Side-chain replacements in a nanobody against 8-oxo-dGTP diphosphatase

The starting design is a 116-residue nanobody (VHH) modelled against an 8-oxo-dGTP diphosphatase from Planctomycetia, possibly one domain of a larger protein. All structures and binding outcomes here come from computer prediction, and none has been measured.

Target sequence: MKQIAIAVVEHQDRFLIGQRPAGVALAGLWEFPGGKMHATETPEQAAVRECLEETGLVVAAKFRYPDRAHVYAHDAVQLHFVACEPSDPSAVPLAPFRWIARQELSNFEFPAGNRELLAILAQ

Starting binder: QVQLVESGGGLVQPGGRLRLSCAASGFTGPPGVTQWYRQSPGTERELVAAIWIESGNTDYGDSVKGRFTISRDNAKTTVYLEMNSLKPEDTATYYCSAFFLRRQYWGRGTQVTVSS

Here is the predicted structure of the unmutated complex.
Amino acid sequence: MKQIAIAVVEHQDRFLIGQRPAGVALAGLWEFPGGKMHATETPEQAAVRECLEETGLVVAAKFRYPDRAHVYAHDAVQLHFVACEPSDPSAVPLAPFRWIARQELSNFEFPAGNRELLAILAQ
Amino acid sequence: QVQLVESGGGLVQPGGRLRLSCAASGFTGPPGVTQWYRQSPGTERELVAAIWIESGNTDYGDSVKGRFTISRDNAKTTVYLEMNSLKPEDTATYYCSAFFLRRQYWGRGTQVTVSS
Repeated sequence: MKQIAIAVVEHQDRFLIGQRPAGVALAGLWEFPGGKMHATETPEQAAVRECLEETGLVVAAKFRYPDRAHVYAHDAVQLHFVACEPSDPSAVPLAPFRWIARQELSNFEFPAGNRELLAILAQ
Repeated sequence: QVQLVESGGGLVQPGGRLRLSCAASGFTGPPGVTQWYRQSPGTERELVAAIWIESGNTDYGDSVKGRFTISRDNAKTTVYLEMNSLKPEDTATYYCSAFFLRRQYWGRGTQVTVSS
């Protein structure tokens, strides 16, 4: 099972998300920054690293939302959701990432593995 | 205020069964997820099971898969952990946890002891 760390970056009741590019699995869906964990990383380390690589933002890990195991058609993943804050809230994230208000998250389509996280965030 | 109260712990022989309950009060709506954790002295707290309250989807720790079942009542105010085929390694304090309004809440725990 692949180990995936997700940086759930929040600032002022907004979350950092971006649309997945064409030509990859789940293309066109929206996502939080994240990716595969290295064998020696904690979920927190991986989430911070992936966020920097994908968005240019330096973030601090704050706490863990509950993990989620999910099976897609040809893949099984363990999702580690790490709550993060930006170190410099004025920094501009790299495209395609942008800040979306918590109450607007329901307007975006995410991979099915994020369903339960999104229910927590919507509260 | 939100409170989580565990019950159902006790002493049981190996191969036995117990049912833990986690009663929630003070919620202004259903929690997003309720979880069971356990901790033995000298170890880190580990996830045992989780249930996402609205979807009913569940997750289990590897060491308890096939032996433990998490469930909820129809009112979604009580979450259960059915523990079967208990082993001495299952001896721990079991804690209920829930996420509500993006904050995590914990109960005080209930002791489960599996001893011959």

Numbering runs sequentially along each chain and follows no antibody scheme. In CDR1, binder Val33 and Gln35 rest on the target's loop residue Pro66, and Val33 also reaches helical Ile120. In CDR2, Trp52 lies against target Pro66, Arg68 and Glu116, Ser55 and Asn57 hydrogen-bond to Glu116, and Asp59 forms a salt bridge with Arg68. In CDR3, Phe99 covers target Tyr65 and Pro66, while Arg102 pairs with target Glu10 and Asp13 and lies against Leu121 and the target's own Arg102. The backbones of binder Pro30 and Leu101 hydrogen-bond to Gln123, the last residue of the target sequence.

Every replacement is in the binder. Each mutant is made from and compared with the reference, the best design so far, which is initially the starting design.

1. The model says that phenylalanine 99 to tyrosine, with arginine 102 to leucine, greatly weakens the interface. The mutant has no dependable placement on the target. Tyrosine adds a hydroxyl to the ring beside target Tyr65 and Pro66, and leucine cannot form salt bridges with Glu10 and Asp13. Either could be responsible, and neither is kept.

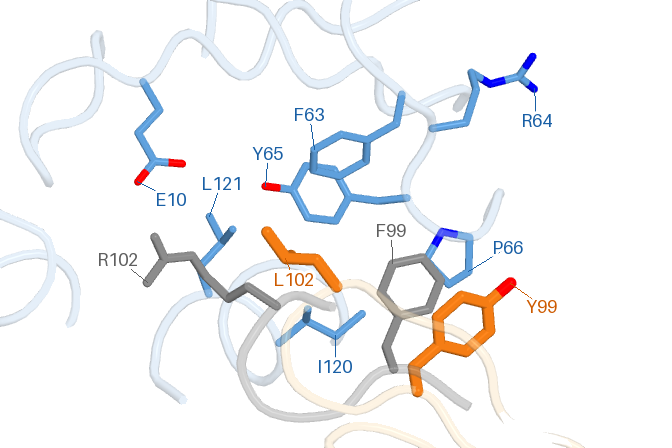
Arginine 102 to leucine and phenylalanine 99 to tyrosine near target Glu10, Tyr65, Pro66 and Leu121, with old side chains gray, new ones orange and target residues blue. Each close-up shows one of several predicted models, with close polar atoms joined by dashes; the text follows the consensus of the predictions, so the two can differ.

2. After phenylalanine 100 to leucine and arginine 102 to aspartate, the binder shows a large predicted loss in affinity, and its pose is uncertain. Phe100 only grazes target Gln123 in the reference. Aspartate would bring negative charge toward target Glu10 and Asp13, a plausible penalty, though its effect cannot be separated from that of the leucine.

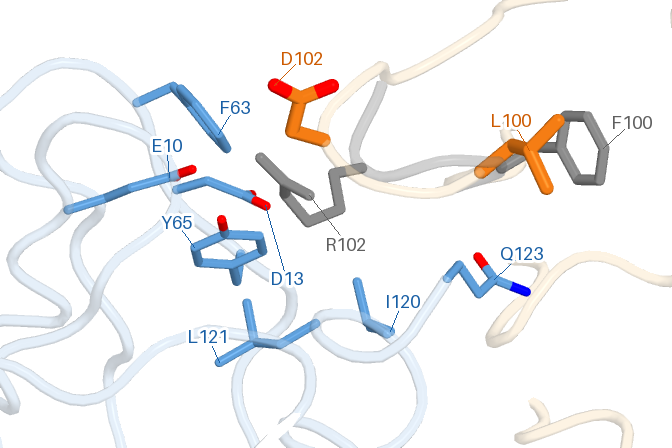
Arginine 102 to aspartate and phenylalanine 100 to leucine, overlaid on the reference pose near target Glu10, Asp13 and Gln123.

3. The mutant with glutamine 35 to phenylalanine and leucine 101 to alanine behaves in the model as a badly compromised binder, with no settled pose. A rigid ring may crowd target Pro66 where glutamine fits. Alanine retains the backbone that bonds to target Gln123 but removes most of the side chain lying against it. The blame cannot be assigned.

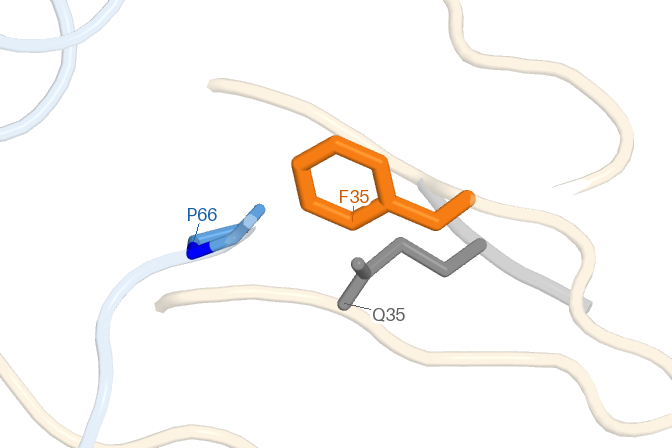
Glutamine 35 to phenylalanine beside target Pro66.

4. For predicted binding, arginine 102 to glycine is very harmful, and the model cannot place the mutant reliably. Glycine gives up the salt bridges to target Glu10 and Asp13 and the contact with Leu121, and it makes the loop more flexible. This single replacement suggests that the starting design depends on the arginine.

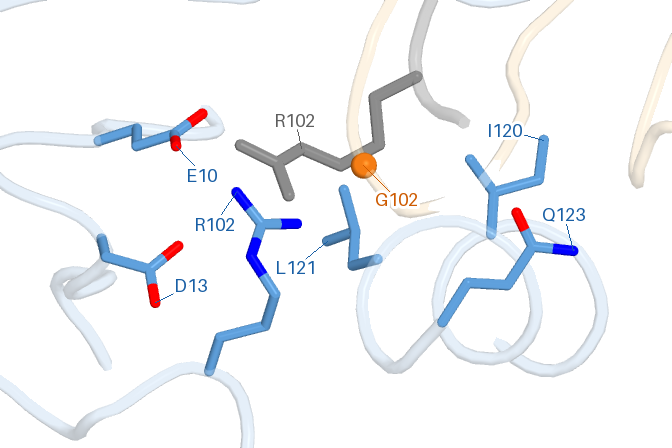
Arginine 102 to glycine near target Glu10, Asp13, Arg102 and Leu121.

5. For glutamine 35 to tryptophan, serine 55 to tyrosine and arginine 102 to tryptophan, the model gives severely impaired binding. No credible pose emerges. Large rings displace the binder's polar partners for target Pro66, Glu116 and the Glu10 and Asp13 pair all at once, so the result says little about any one position.

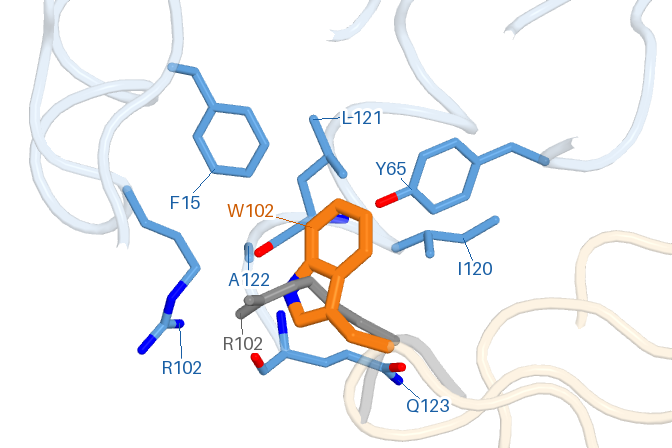
Arginine 102 to tryptophan, overlaid on the reference pose near target Arg102, Ile120 and Leu121.

6. After phenylalanine 99 to leucine, the predicted affinity is lower and the pose is in doubt. Leucine is still hydrophobic, but it is smaller and lacks a flat face. Target Tyr65 and Pro66 probably favor the broad contact an aromatic ring provides.

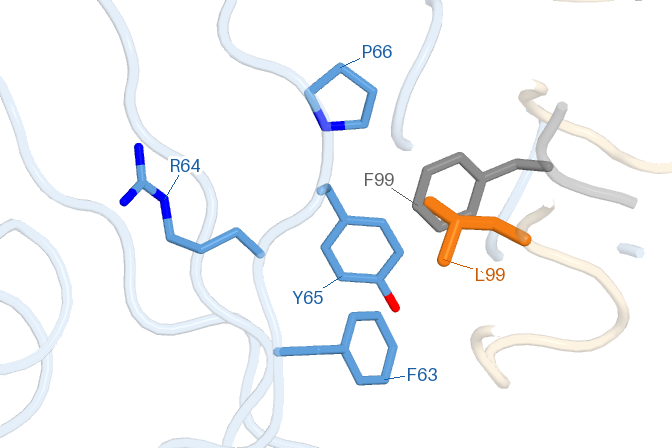
Phenylalanine 99 to leucine beside target Phe63, Tyr65 and Pro66.

7. The model says that arginine 102 to phenylalanine sharply weakens the interface, leaving no trustworthy pose. A ring could in principle lie against target Leu121, but it cannot pair with Glu10 and Asp13. In the starting design, hydrophobic bulk here apparently does not make up for the arginine.

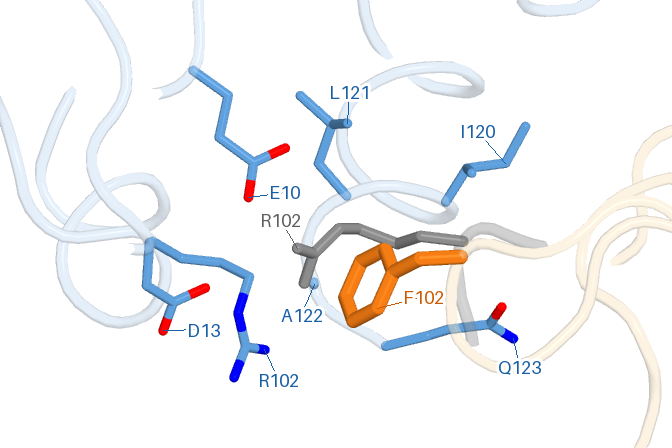
Arginine 102 to phenylalanine, overlaid on the reference pose near target Glu10, Asp13 and Leu121.

8. After aspartate 59 to phenylalanine, the binder shows a steep loss in computed affinity and cannot be positioned with confidence. Asp59 lies against Arg68, on a target strand, and forms a salt bridge with it. The likely cost is the lost charge pairing, although the bulk of the ring may contribute.

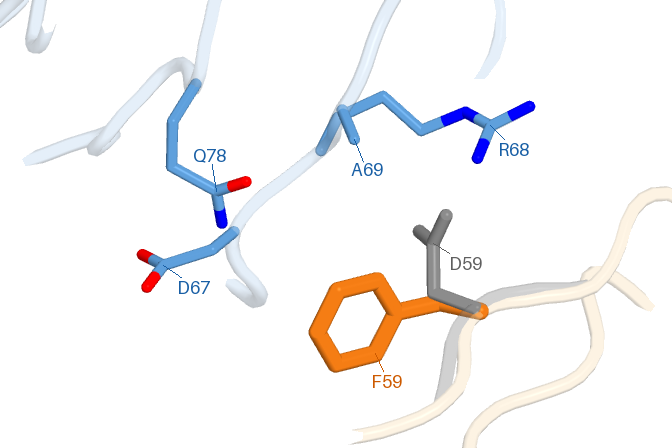
Aspartate 59 to phenylalanine, overlaid on the reference pose beside target Arg68.

9. The mutant with valine 33 to methionine, serine 55 to tryptophan and arginine 102 to valine is modelled as a far poorer binder, again without a clear pose. It lengthens the side chain by target Pro66 and Ile120, and removes the serine's bond to Glu116 and the arginine's salt bridges. Given mutants 4 and 7, losing the arginine may be explanation enough.

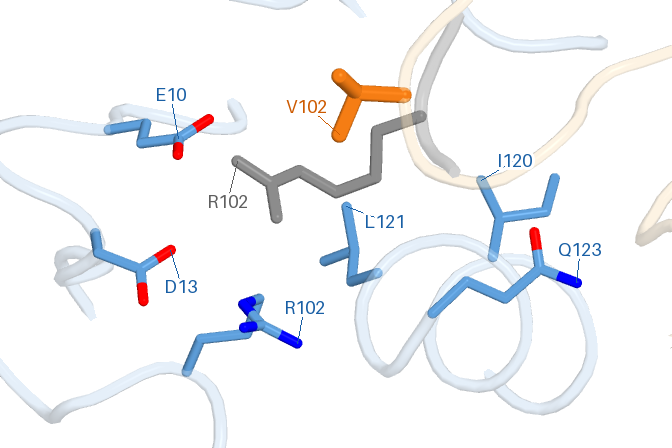
Arginine 102 to valine, overlaid on the reference pose near target Glu10, Asp13 and Leu121.

10. Together, valine 33 to leucine, serine 55 to methionine and leucine 101 to phenylalanine are very harmful to predicted binding. They enlarge the side chains facing target Pro66 and Ile120, Glu116, and Gln123, respectively. Crowding is possible, but with no reliable pose the contacts cannot identify a cause.

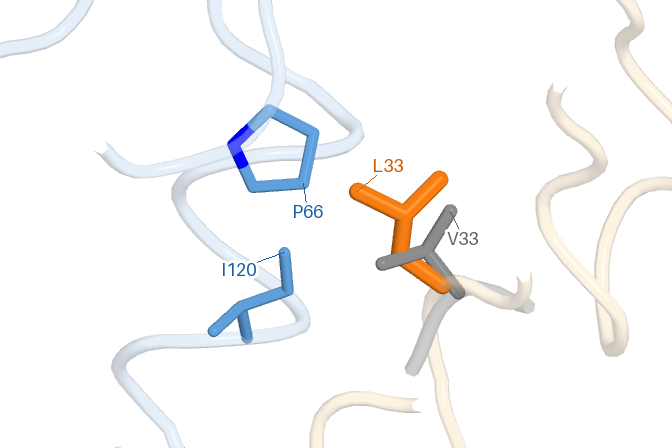
Valine 33 to leucine, overlaid on the reference pose beside target Pro66 and Ile120.

11. For phenylalanine 100 to methionine, the model gives heavily impaired binding and no firm pose. The marginal contact between Phe100 and target Gln123 does not explain so large an effect. The ring may instead help hold CDR3 in shape. The starting design remains the reference.

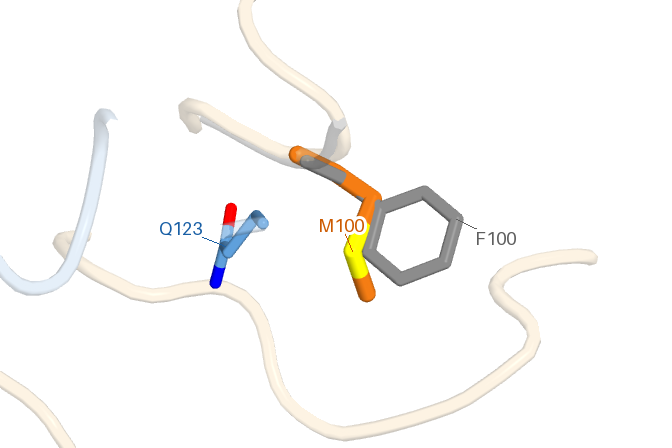
Phenylalanine 100 to methionine near target Gln123.

12. After glycine 32 to serine and serine 55 to phenylalanine, the predicted affinity is much higher. Gly32 only brushes target Ile120 and Gln123, whereas Ser32 sits against Ile120. Phe55 trades the hydrogen bond to target Glu116 for a broad contact with Arg115, Glu116 and Ala119, where alanine and the aliphatic stems of the charged residues offer nonpolar helix surface. Binder Phe99 also gains target Ile120, while Val33 leaves Pro66. Fuller coverage of the helix probably explains the gain, though neither replacement is tested alone. Both carry forward in the new reference.

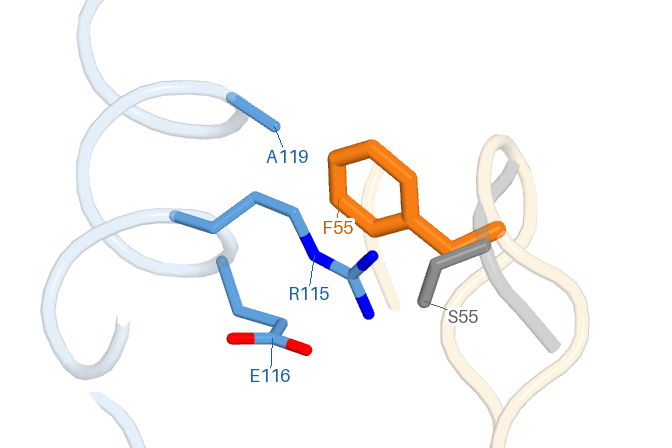
Serine 55 to phenylalanine beside target Arg115, Glu116 and Ala119.

13. The model says that phenylalanine 99 to tryptophan strengthens the interface. The larger ring keeps target Tyr65, Pro66 and Ile120 and extends to Phe63, and binder Ser32 gains a hydrogen bond to target Gln123. Taken with the leucine in mutant 6, this suggests that the hydrophobic patch rewards a wide aromatic face. This mutant becomes the reference.

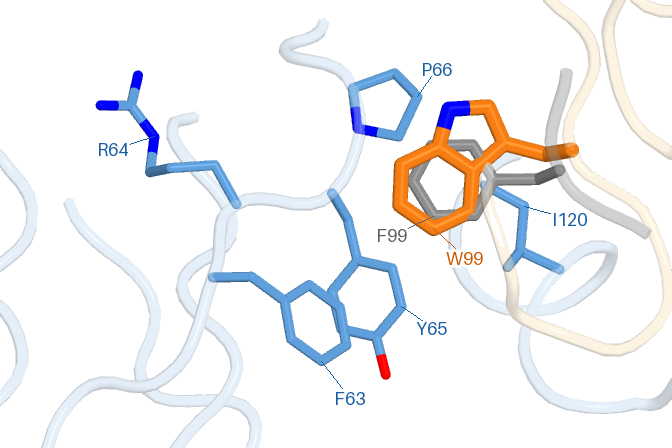
Phenylalanine 99 to tryptophan beside target Phe63, Tyr65, Pro66 and Ile120.

14. After phenylalanine 55 to aspartate, the binder shows a large predicted loss in affinity and no longer docks convincingly. Aspartate might pair with target Arg115, but it removes the ring covering the helix and brings like charge toward Glu116. Nonpolar contact appears to suit this spot better, and Phe55 stays.

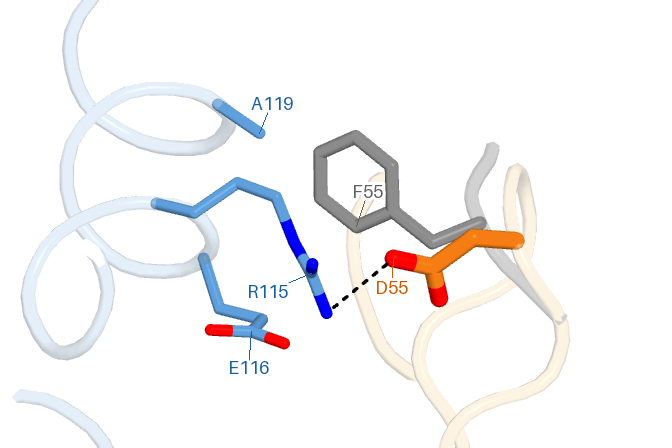
Phenylalanine 55 to aspartate beside target Arg115, Glu116 and Ala119.

15. The mutant with phenylalanine 100 to glutamine behaves in the model as a weaker binder. Like the ring, glutamine hardly reaches target Gln123, and the losses appear elsewhere. Binder Pro30 loses its backbone bond to Gln123, and Ser32 and Trp99 both come away from target Ile120. This fits the inference from mutant 11 that the ring supports the surrounding loops. The reference is unchanged.

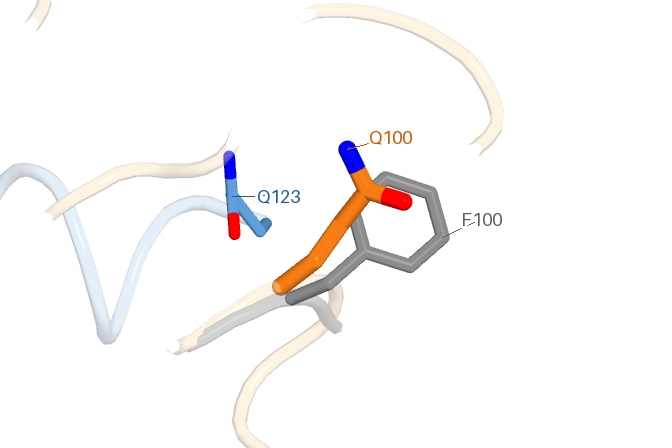
Phenylalanine 100 to glutamine near target Gln123.

16. For predicted binding, serine 32 to alanine, phenylalanine 100 to tryptophan and arginine 102 to tryptophan are together beneficial. Ala32 gives up the hydrogen bond to target Gln123 but nestles against Ala119 as well as Ile120. Trp100 remains aromatic and still only skims Gln123. Trp102 keeps contact with target Arg102 and Ile120, loses Leu121 and the salt bridges, and removes the close approach of like charges. The salt bridges are thus dispensable in this setting, perhaps because Phe55 and Trp99 now anchor the binder. All three replacements enter the reference.

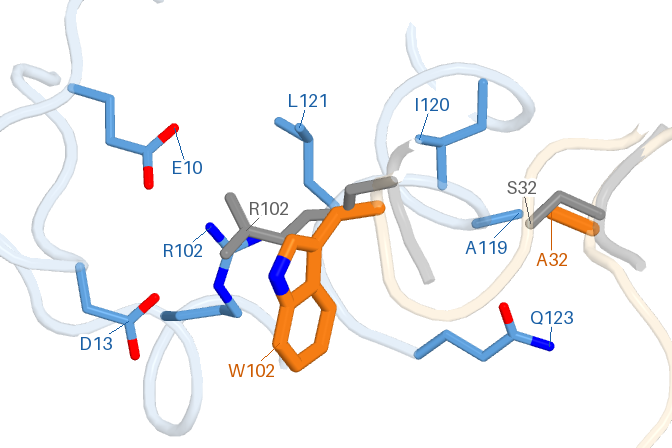
Arginine 102 to tryptophan and serine 32 to alanine near target Arg102, Ala119, Ile120 and Gln123.

17. For tryptophan 102 to arginine, the model gives essentially unaltered binding. Arginine regains target Glu10, Asp13 and Leu121, but it leaves Ile120 and again brings positive charge near target Arg102. Binder Ala32 also loses target Ala119. These changes seem to offset one another, so the gain in mutant 16 probably comes from Ala32, Trp100 or both. The reference keeps Trp102.

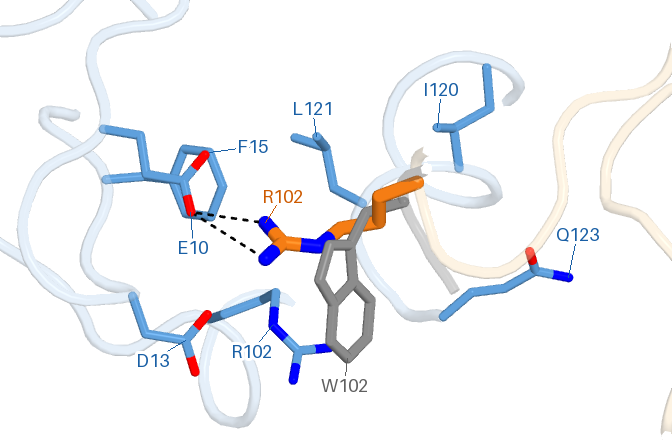
Tryptophan 102 to arginine near target Glu10, Asp13, Arg102, Ile120 and Leu121.

The best design overall is mutant 16, which differs from the start by Ala32, Phe55, Trp99, Trp100 and Trp102. It is predicted to bind far better than the starting design, and its modelled interface is confident.

Final binder: QVQLVESGGGLVQPGGRLRLSCAASGFTGPPAVTQWYRQSPGTERELVAAIWIEFGNTDYGDSVKGRFTISRDNAKTTVYLEMNSLKPEDTATYYCSAWWLWRQYWGRGTQVTVSS

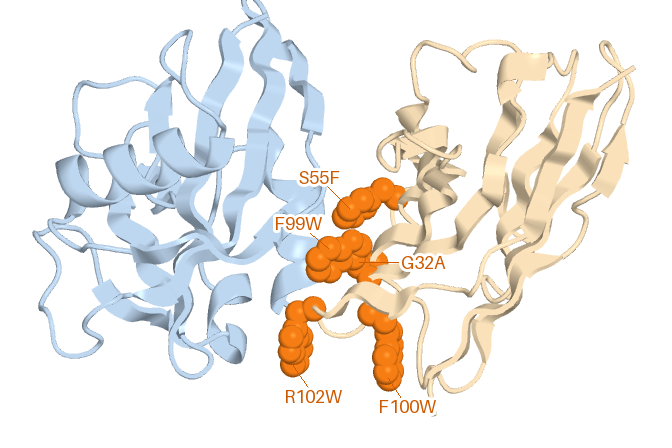
The whole final complex, with the target pale blue, the binder pale orange and the side chains that differ from the start as orange spheres.

The predictions favor a binder that covers the nonpolar surface running from target Phe63, Tyr65 and Pro66 to the helix bearing Ala119 and Ile120. That calls for a large aromatic at binder position 99, with tryptophan the best tried, and is helped by phenylalanine at 55 and a small side chain, alanine or serine, at 32, although those positions improve only in combined replacements. Position 100 favors an aromatic despite making little contact. At 102, the starting design appears to need arginine, while the final one does about as well with arginine or tryptophan.

Around this core, the predictions favor keeping binder Asp59 paired with target Arg68. The final model also has binder Trp52 against target Pro66, Glu116 and Ile120, Asn57 bonded to Arg115 and Glu116, and the Pro30 and Leu101 backbones bonded to Gln123, though their individual contributions are untested. The replacements to avoid, on these predictions, are aspartate at 55, phenylalanine at 59, leucine at 99, and methionine or glutamine at 100. Larger side chains at 33 and 35, and replacements at 101, fare poorly but are only tried alongside others, so their own effects remain open.